# Designing a minibinder for a Ruminococcus putative nitroreductase TM1586 domain-containing protein

Target sequence: MTDVFKLIKERKSVRTFNDEEVTPQHRDEIMQFAHSIKTPYGIDIQVRILDGGMHGLTSPVIVGTDTFIAGKVKRLPHAEEAFGYFFEQLVLHIQEMGLRTTWIAGTMNRKAFEEAMEVDEDEVMPCMSPLGTAAAKKSVRETMMRAGIRADTRKKFSEIFFDGSTDMPLTESRYPELTEILKAVQLAPSAVNKQPWRVIVNENGVYFYMKHDKGYIDSKGWDMQKIDMGIALSHFALCAEQNGLNTKFSLEDPELKANGLEFVAGFLLDGGQNEEY

Starting binder: SPFLKGRFKVEDEKIRLKFVEADSRLYELLTEEEPDKEKVDELLDELKSLGKEVEDEDILKLVKYMKKKLKEGEYEKVMKAAQDLVPYVFPTVY

A model of the two together, with the target as the first chain:
Amino acid sequence: MTDVFKLIKERKSVRTFNDEEVTPQHRDEIMQFAHSIKTPYGIDIQVRILDGGMHGLTSPVIVGTDTFIAGKVKRLPHAEEAFGYFFEQLVLHIQEMGLRTTWIAGTMNRKAFEEAMEVDEDEVMPCMSPLGTAAAKKSVRETMMRAGIRADTRKKFSEIFFDGSTDMPLTESRYPELTEILKAVQLAPSAVNKQPWRVIVNENGVYFYMKHDKGYIDSKGWDMQKIDMGIALSHFALCAEQNGLNTKFSLEDPELKANGLEFVAGFLLDGGQNEEY
Amino acid sequence: SPFLKGRFKVEDEKIRLKFVEADSRLYELLTEEEPDKEKVDELLDELKSLGKEVEDEDILKLVKYMKKKLKEGEYEKVMKAAQDLVPYVFPTVY
Repeated sequence: MTDVFKLIKERKSVRTFNDEEVTPQHRDEIMQFAHSIKTPYGIDIQVRILDGGMHGLTSPVIVGTDTFIAGKVKRLPHAEEAFGYFFEQLVLHIQEMGLRTTWIAGTMNRKAFEEAMEVDEDEVMPCMSPLGTAAAKKSVRETMMRAGIRADTRKKFSEIFFDGSTDMPLTESRYPELTEILKAVQLAPSAVNKQPWRVIVNENGVYFYMKHDKGYIDSKGWDMQKIDMGIALSHFALCAEQNGLNTKFSLEDPELKANGLEFVAGFLLDGGQNEEY
Repeated sequence: SPFLKGRFKVEDEKIRLKFVEADSRLYELLTEEEPDKEKVDELLDELKSLGKEVEDEDILKLVKYMKKKLKEGEYEKVMKAAQDLVPYVFPTVY
């Protein structure tokens, strides 16, 4: 069993790759793992590994690899959250294999990727990633991108985790069994490092709200920040499972005081679960 | 950023990628030991032209600032402005 906390702590977006091959064995293992992934949303994500050199696939922010991995999903309620939840698990497994990635949603020639993925009218391809082995030294372009979004920083724990309502910042001692898991959520990647998650914790559950910036909704109607929420949810779920924390995924709005934030999903703890089953 | 207060409203993928490419090249030139001022200025003209095409006043003000700082020899301020453009025109960078 892999240590998910270590994978999350070591996770970095990588945009500069050396010339080591992504082997057929790597590709087979990635695809096998992808087919095994499930989400609590019951929505399938289709994944392909793409060879960009022969298909005109480009990104101005990637150096050194022509191998990409992309996903597509049906346009369904919660498709974006399901995609983020799914693809982050794949990203973490790829990292465990010794390969590296970065989430890309907009800095690519999207139409070429959509054609390579054979995206239908009822589907969306929100994100893709380059795939390869990290170069020893970051490109100047990668250094710029990281500095521009302040990639190595995160909002304070007290800015994103709350005790019962958004009026009360959570202390690290309040639910000590959750603190390590919540810190793994804090480390999740997000578009432009916006960290849209605001998490309310009480004795019944861990409830994910979104500080929604509708400027991140694509003109074709898919929502980048909902993908980010899916990423954060996956960090919680993987870490809770590793620690043996009993949780139940729930889409039921707990109606907590959230100062206008949008409810996304929750993880019910033992005290919040109906044990009828 | 004191300049990039609005929202970048460009939907055209090809135009967005032109901003990304120009900003990236600008930053690359500015990190050379002796930046080529003429080439930097040409890239600032490209960003200005793109800003006019999409009618983004915030970008035009930023470019005007960068041209002034370039003339004053304040390369670090030009680099900072190029970095600030990242979260504005690259709204999907992780």

All structures and binding changes described here are computed predictions, not laboratory measurements.

## Helices 1 and 4

Q: Binder Tyr27, in helix 1, rests on target Val140 and Met144. What does p.Tyr27Lys do?

A: The swap is predicted to be severely damaging. The mutant has no reliable placement, but a charged, flexible chain probably covers this hydrophobic patch poorly.

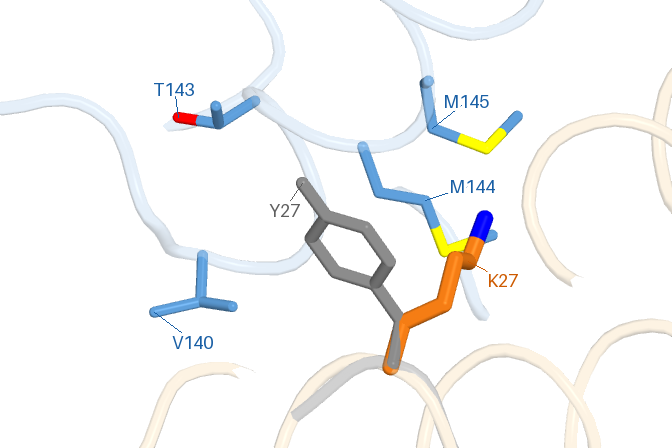
Close-up of p.Tyr27Lys overlaid on the earlier pose, with the old side chain gray, the new one orange, and target Val140, Thr143, Met144 and Met145 blue. Each close-up shows one of several predicted models, with close polar atoms joined by dashes; some don't hold up in repeat predictions, and the text doesn't count them.

Q: How does p.Tyr27Ile fare against the same target pair, Val140 and Met144?

A: It is expected to hurt, and the binding arrangement is again uncertain. Hydrophobicity alone seems insufficient; the ring's breadth may matter.

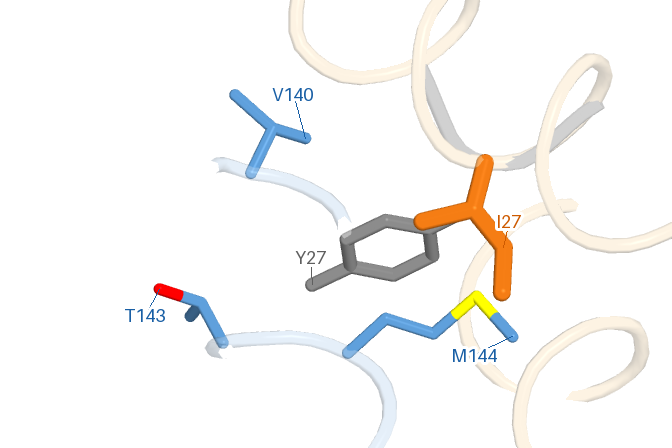
p.Tyr27Ile overlaid on the earlier pose, near target Val140, Thr143 and Met144.

Q: Binder Pro87, in helix 4, just brushes target Gly148 and Val192. What follows from p.Pro87Lys?

A: The calculation strongly disfavors it and yields no trustworthy pose. Proline may shape the end of the helix, or lysine may not fit.

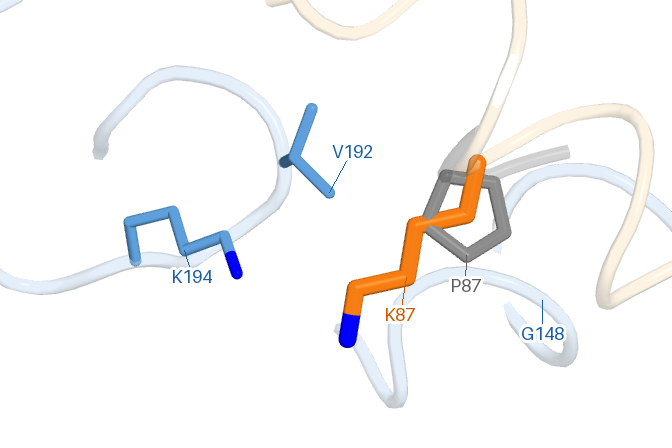
p.Pro87Lys overlaid on the earlier pose, near target Gly148, Val192 and Lys194.

Q: Binder Val20, in helix 1, touches target Pro60 and Thr107. What about p.Val20Phe?

A: This mutant is a far better predicted binder and becomes the best design so far. Phe20 keeps target Pro60, leaves Thr107 and reaches Val61, Met144 and Met145, apparently filling a hydrophobic hollow that valine cannot span. Binder Pro91 also gains contact with target Tyr216.

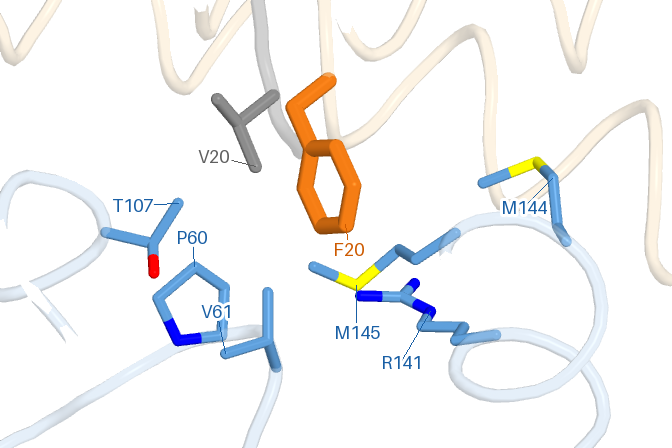
p.Val20Phe with target Pro60, Val61, Thr107, Met144 and Met145.

## The tail and the length of helix 1

Q: In the binder's tail loop, Val93 lies against target Met145 and Ile149 and forms a backbone hydrogen bond with Val192. How does p.Val93Leu compare?

A: It is predicted to be tolerated, without gain, so valine stays. Leucine loses target Ile149 but keeps Met145 and the hydrogen bond, which may be enough.

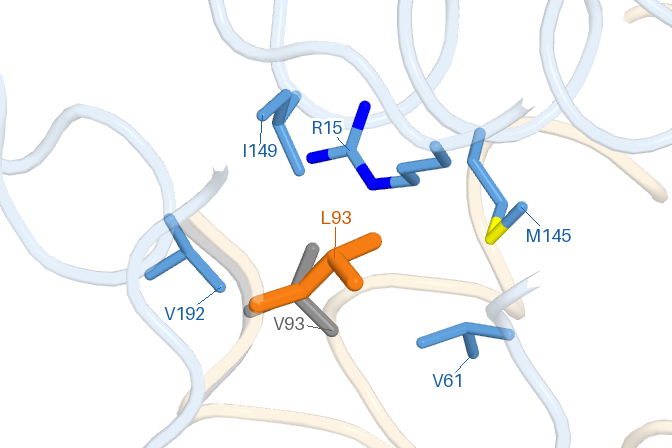
p.Val93Leu with target Met145, Ile149 and Val192.

Q: Binder Glu28, in helix 1, touches target Val140 and forms a salt bridge with Arg141. What is the effect of p.Glu28Asp?

A: It is predicted to destabilize the complex greatly. Asp28 still touches target Val140, but the bridge to Arg141 disappears, as does binder Glu21's. Aspartate has the same charge but is one carbon shorter, so reach probably matters.

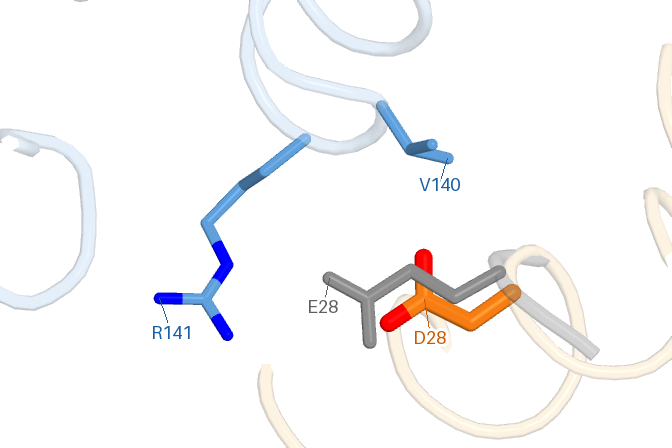
p.Glu28Asp with target Val140 and Arg141.

Q: Binder Phe20 contacts target Pro60, Val61, Met144 and Met145. What happens with p.Phe20Ala?

A: The mutant is a much poorer predicted binder. Alanine makes no lasting target contact, and binder Glu13's new contacts with target Asn109 and Arg110 do not compensate. Alanine, valine and phenylalanine together suggest that this hollow rewards bulk.

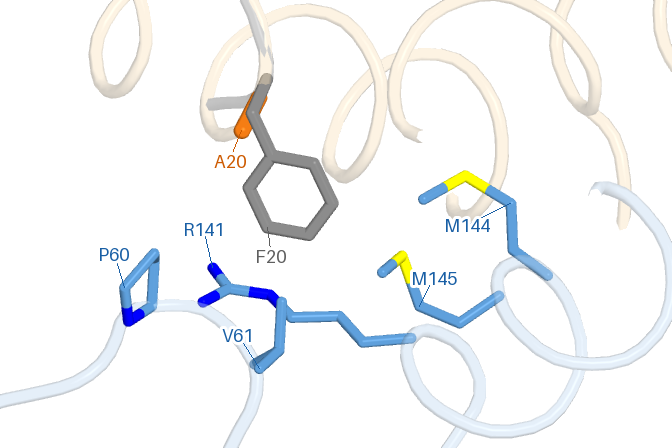
p.Phe20Ala with target Pro60, Val61, Met144 and Met145.

Q: Binder Glu13, in helix 1, only grazes target Gly106. Does p.Glu13Gln change the prediction?

A: The swap is predicted to be neutral and is not kept. Glutamine grazes the same residue, suggesting that the charge contributes little in this design.

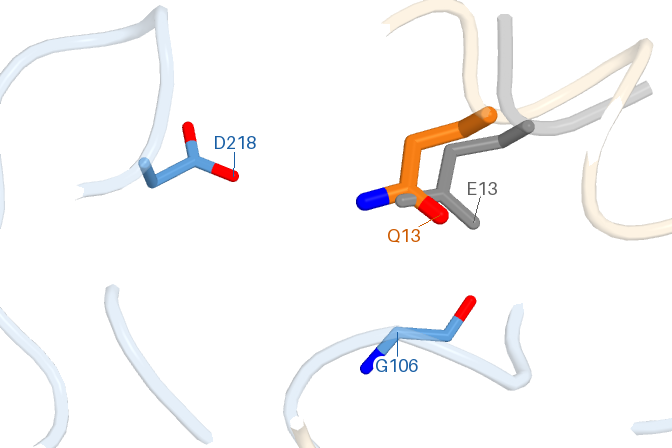
p.Glu13Gln with target Gly106 and Asp218.

Q: Binder Tyr27 still lies on target Val140 and Met144. With Phe20 present, how does p.Tyr27Val do?

A: It is expected to hurt badly, and no dependable pose emerges. Like lysine and isoleucine, valine lacks the broad ring that this patch seems to prefer.

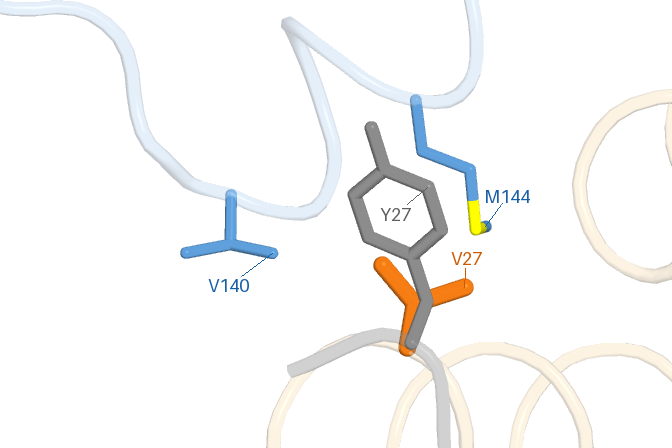
p.Tyr27Val overlaid on the earlier pose, near target Val140 and Met144.

Q: Binder Arg25, in helix 1, has no persistent contact with the target. What comes of reversing its charge with p.Arg25Glu?

A: The calculation is essentially indifferent, and arginine stays. Glu25 only skims target Arg141, probably too peripherally for the opposite charges to help.

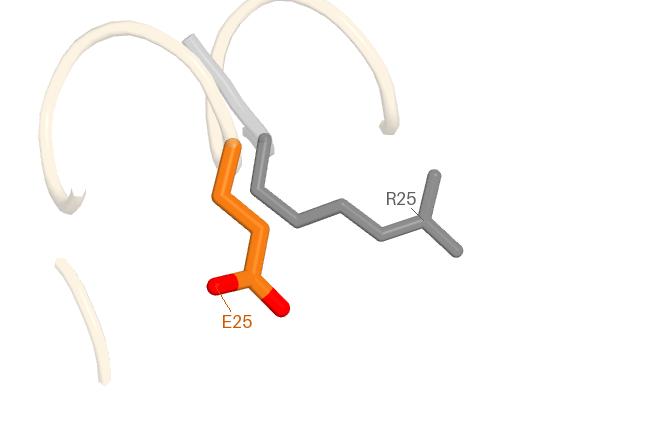
p.Arg25Glu, with no target residue close enough to draw.

## The loop after helix 4

Q: Binder Pro91 leans on target Tyr216. How is p.Pro91Glu received?

A: It is disfavored by the calculation. Glu91 still meets target Tyr216, but binder Arg7 loses its salt bridge to target Asp213, and binder Tyr94 its backbone hydrogen bond to target Ser13. Proline's rigidity may help position the tail.

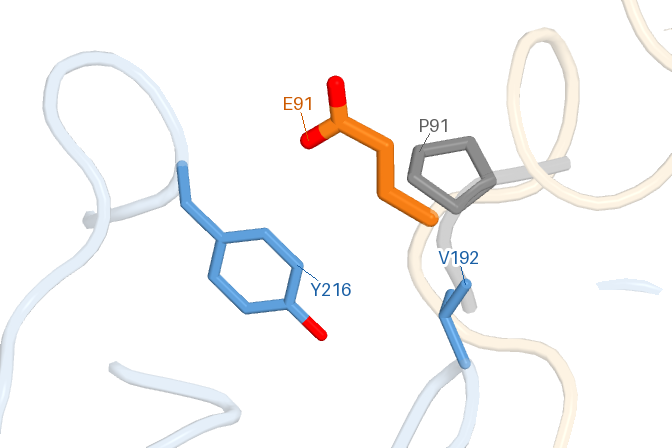
p.Pro91Glu with target Val192 and Tyr216.

Q: Binder Phe90 sits against target Gly106 and Thr107. Where does p.Phe90Ile lead?

A: It is predicted to be advantageous and joins Phe20 in the best design so far. Ile90 keeps only target Thr107, while binder Leu17 and Phe20 lose target Pro60. These contacts do not explain the gain, though a smaller side chain might ease crowding.

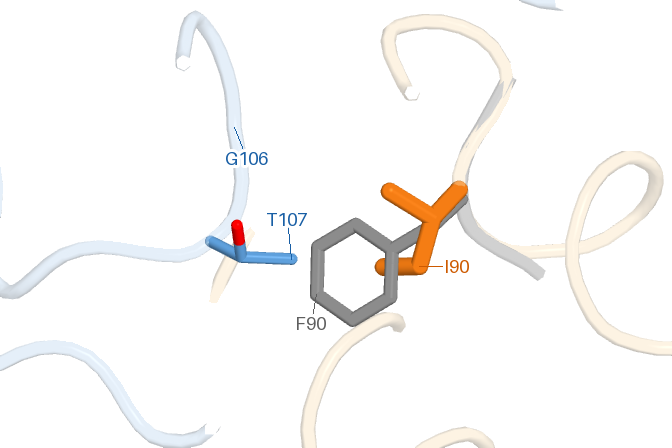
p.Phe90Ile with target Gly106 and Thr107.

## Around the target's Arg141, Met145 and Ala147

Q: Binder Ser24, in helix 1, nestles against target Arg141. What does p.Ser24Glu bring?

A: A large destabilization of the complex is predicted. Glu24 forms a salt bridge with target Arg141 and touches Met144, but binder Glu21 and Glu28 lose their bridges to Arg141, and binder Glu13 loses one it has by now formed with target Arg110. The new bridge seems to disrupt the existing network.

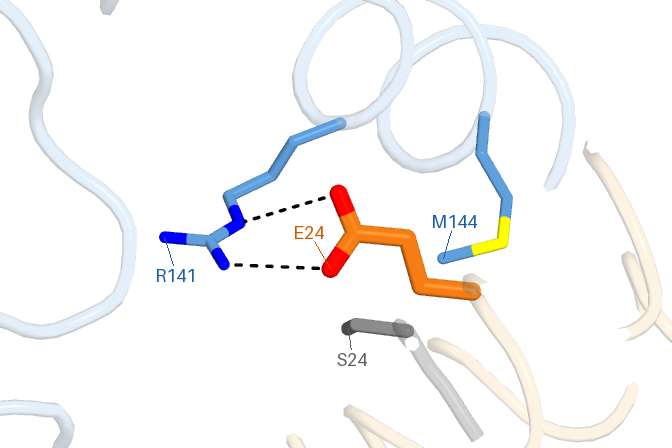
p.Ser24Glu with target Arg141 and Met144.

Q: And p.Ser24Leu, which puts an uncharged group at serine's contact with target Arg141?

A: This too is a poorer predicted binder. Leu24 touches target Arg141 and Met144, but binder Glu21 loses its bridge, and binder Phe20 trades target Met144 for Pro60. Both larger residues disturb their neighbours, suggesting that space is tight.

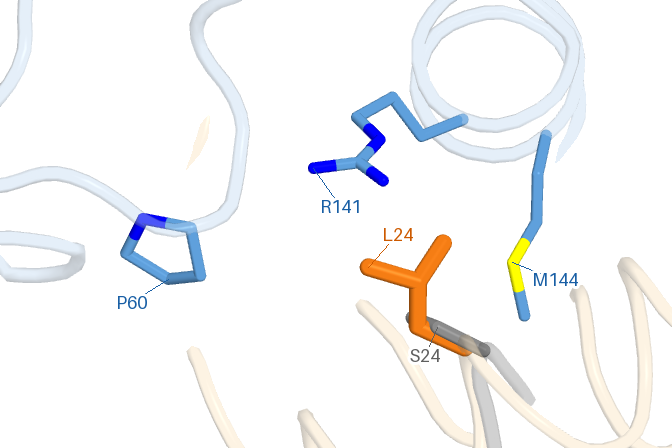
p.Ser24Leu with target Pro60, Arg141 and Met144.

Q: Binder Val93 retains its contacts with target Met145, Ile149 and Val192. What results from p.Val93Lys?

A: The swap is predicted to be highly damaging. Lys93 relocates to target Ala105, Asp218, Trp222 and Met224, and its backbone bonds to Ala105 and Gly106 instead of Val192. The original hydrophobic site probably accepts leucine but not a charge, so the tail shifts.

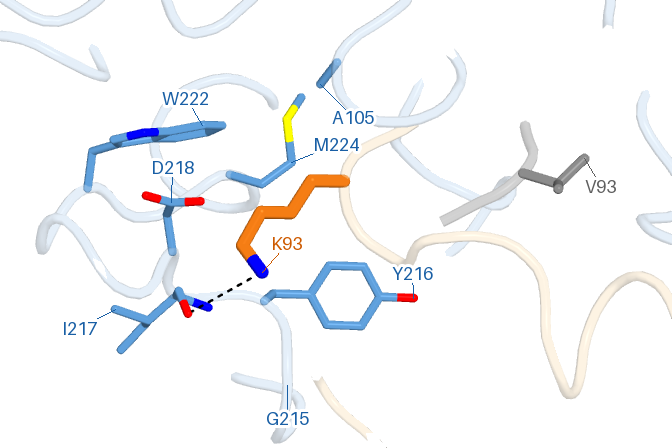
p.Val93Lys, with the old binder overlaid on the new pose, near target Ala105, Asp218, Trp222 and Met224.

Q: Binder Gln83, in helix 4, contacts target Met144 and Ala147. How does p.Gln83Tyr turn out?

A: It is expected to hurt. Tyr83 keeps both contacts and adds target Gly148, but binder Phe20 loses target Met144. The ring may disturb more valuable packing nearby.

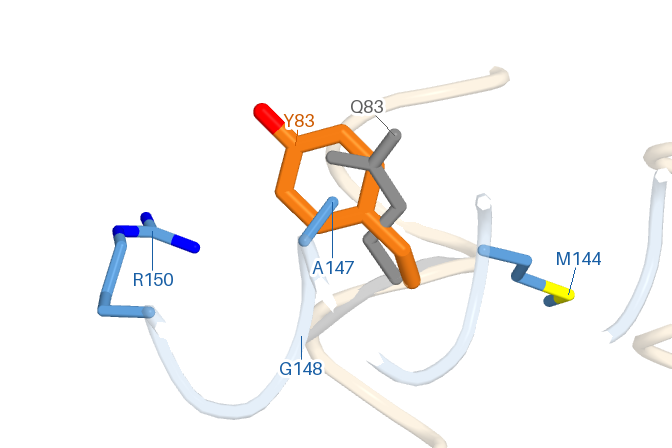
p.Gln83Tyr with target Met144, Ala147 and Gly148.

## What the target wants

The best design overall is p.Val20Phe + p.Phe90Ile, a far better predicted binder than the start, with a confidently modelled interface.

Final binder: SPFLKGRFKVEDEKIRLKFFEADSRLYELLTEEEPDKEKVDELLDELKSLGKEVEDEDILKLVKYMKKKLKEGEYEKVMKAAQDLVPYVIPTVY

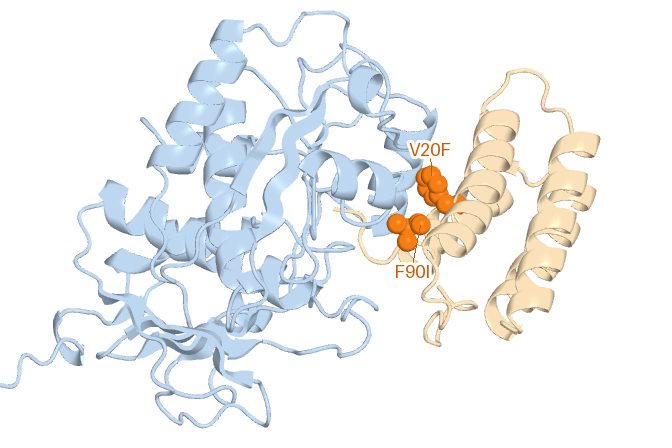
The whole final complex, with the target pale blue, the binder pale orange and the side chains that differ from the start as orange spheres.

The predictions favor aromatic rings on binder helix 1: Phe20 against target Val61, Met144 and Met145, and Tyr27 over target Val140 and Met144. Target Arg141 is best served by binder Glu21 and Glu28, with the small Ser24 between them.

Further along the binder, they favor glutamine over tyrosine at 83, prolines at 87 and 91, isoleucine over phenylalanine at 90, and valine or leucine at 93. Binder Tyr94 packs among target Trp103, Pro189 and Met224 and hydrogen-bonds to Asp228, although no mutant tests it. Binder positions 13 and 25 tolerate the charge changes tried.

The calculations advise against shrinking binder position 20, removing the ring at 27, shortening Glu28, enlarging Ser24, or placing charges at 87, 91 or 93. A new contact is worth little here if it displaces those already holding the modelled complex together.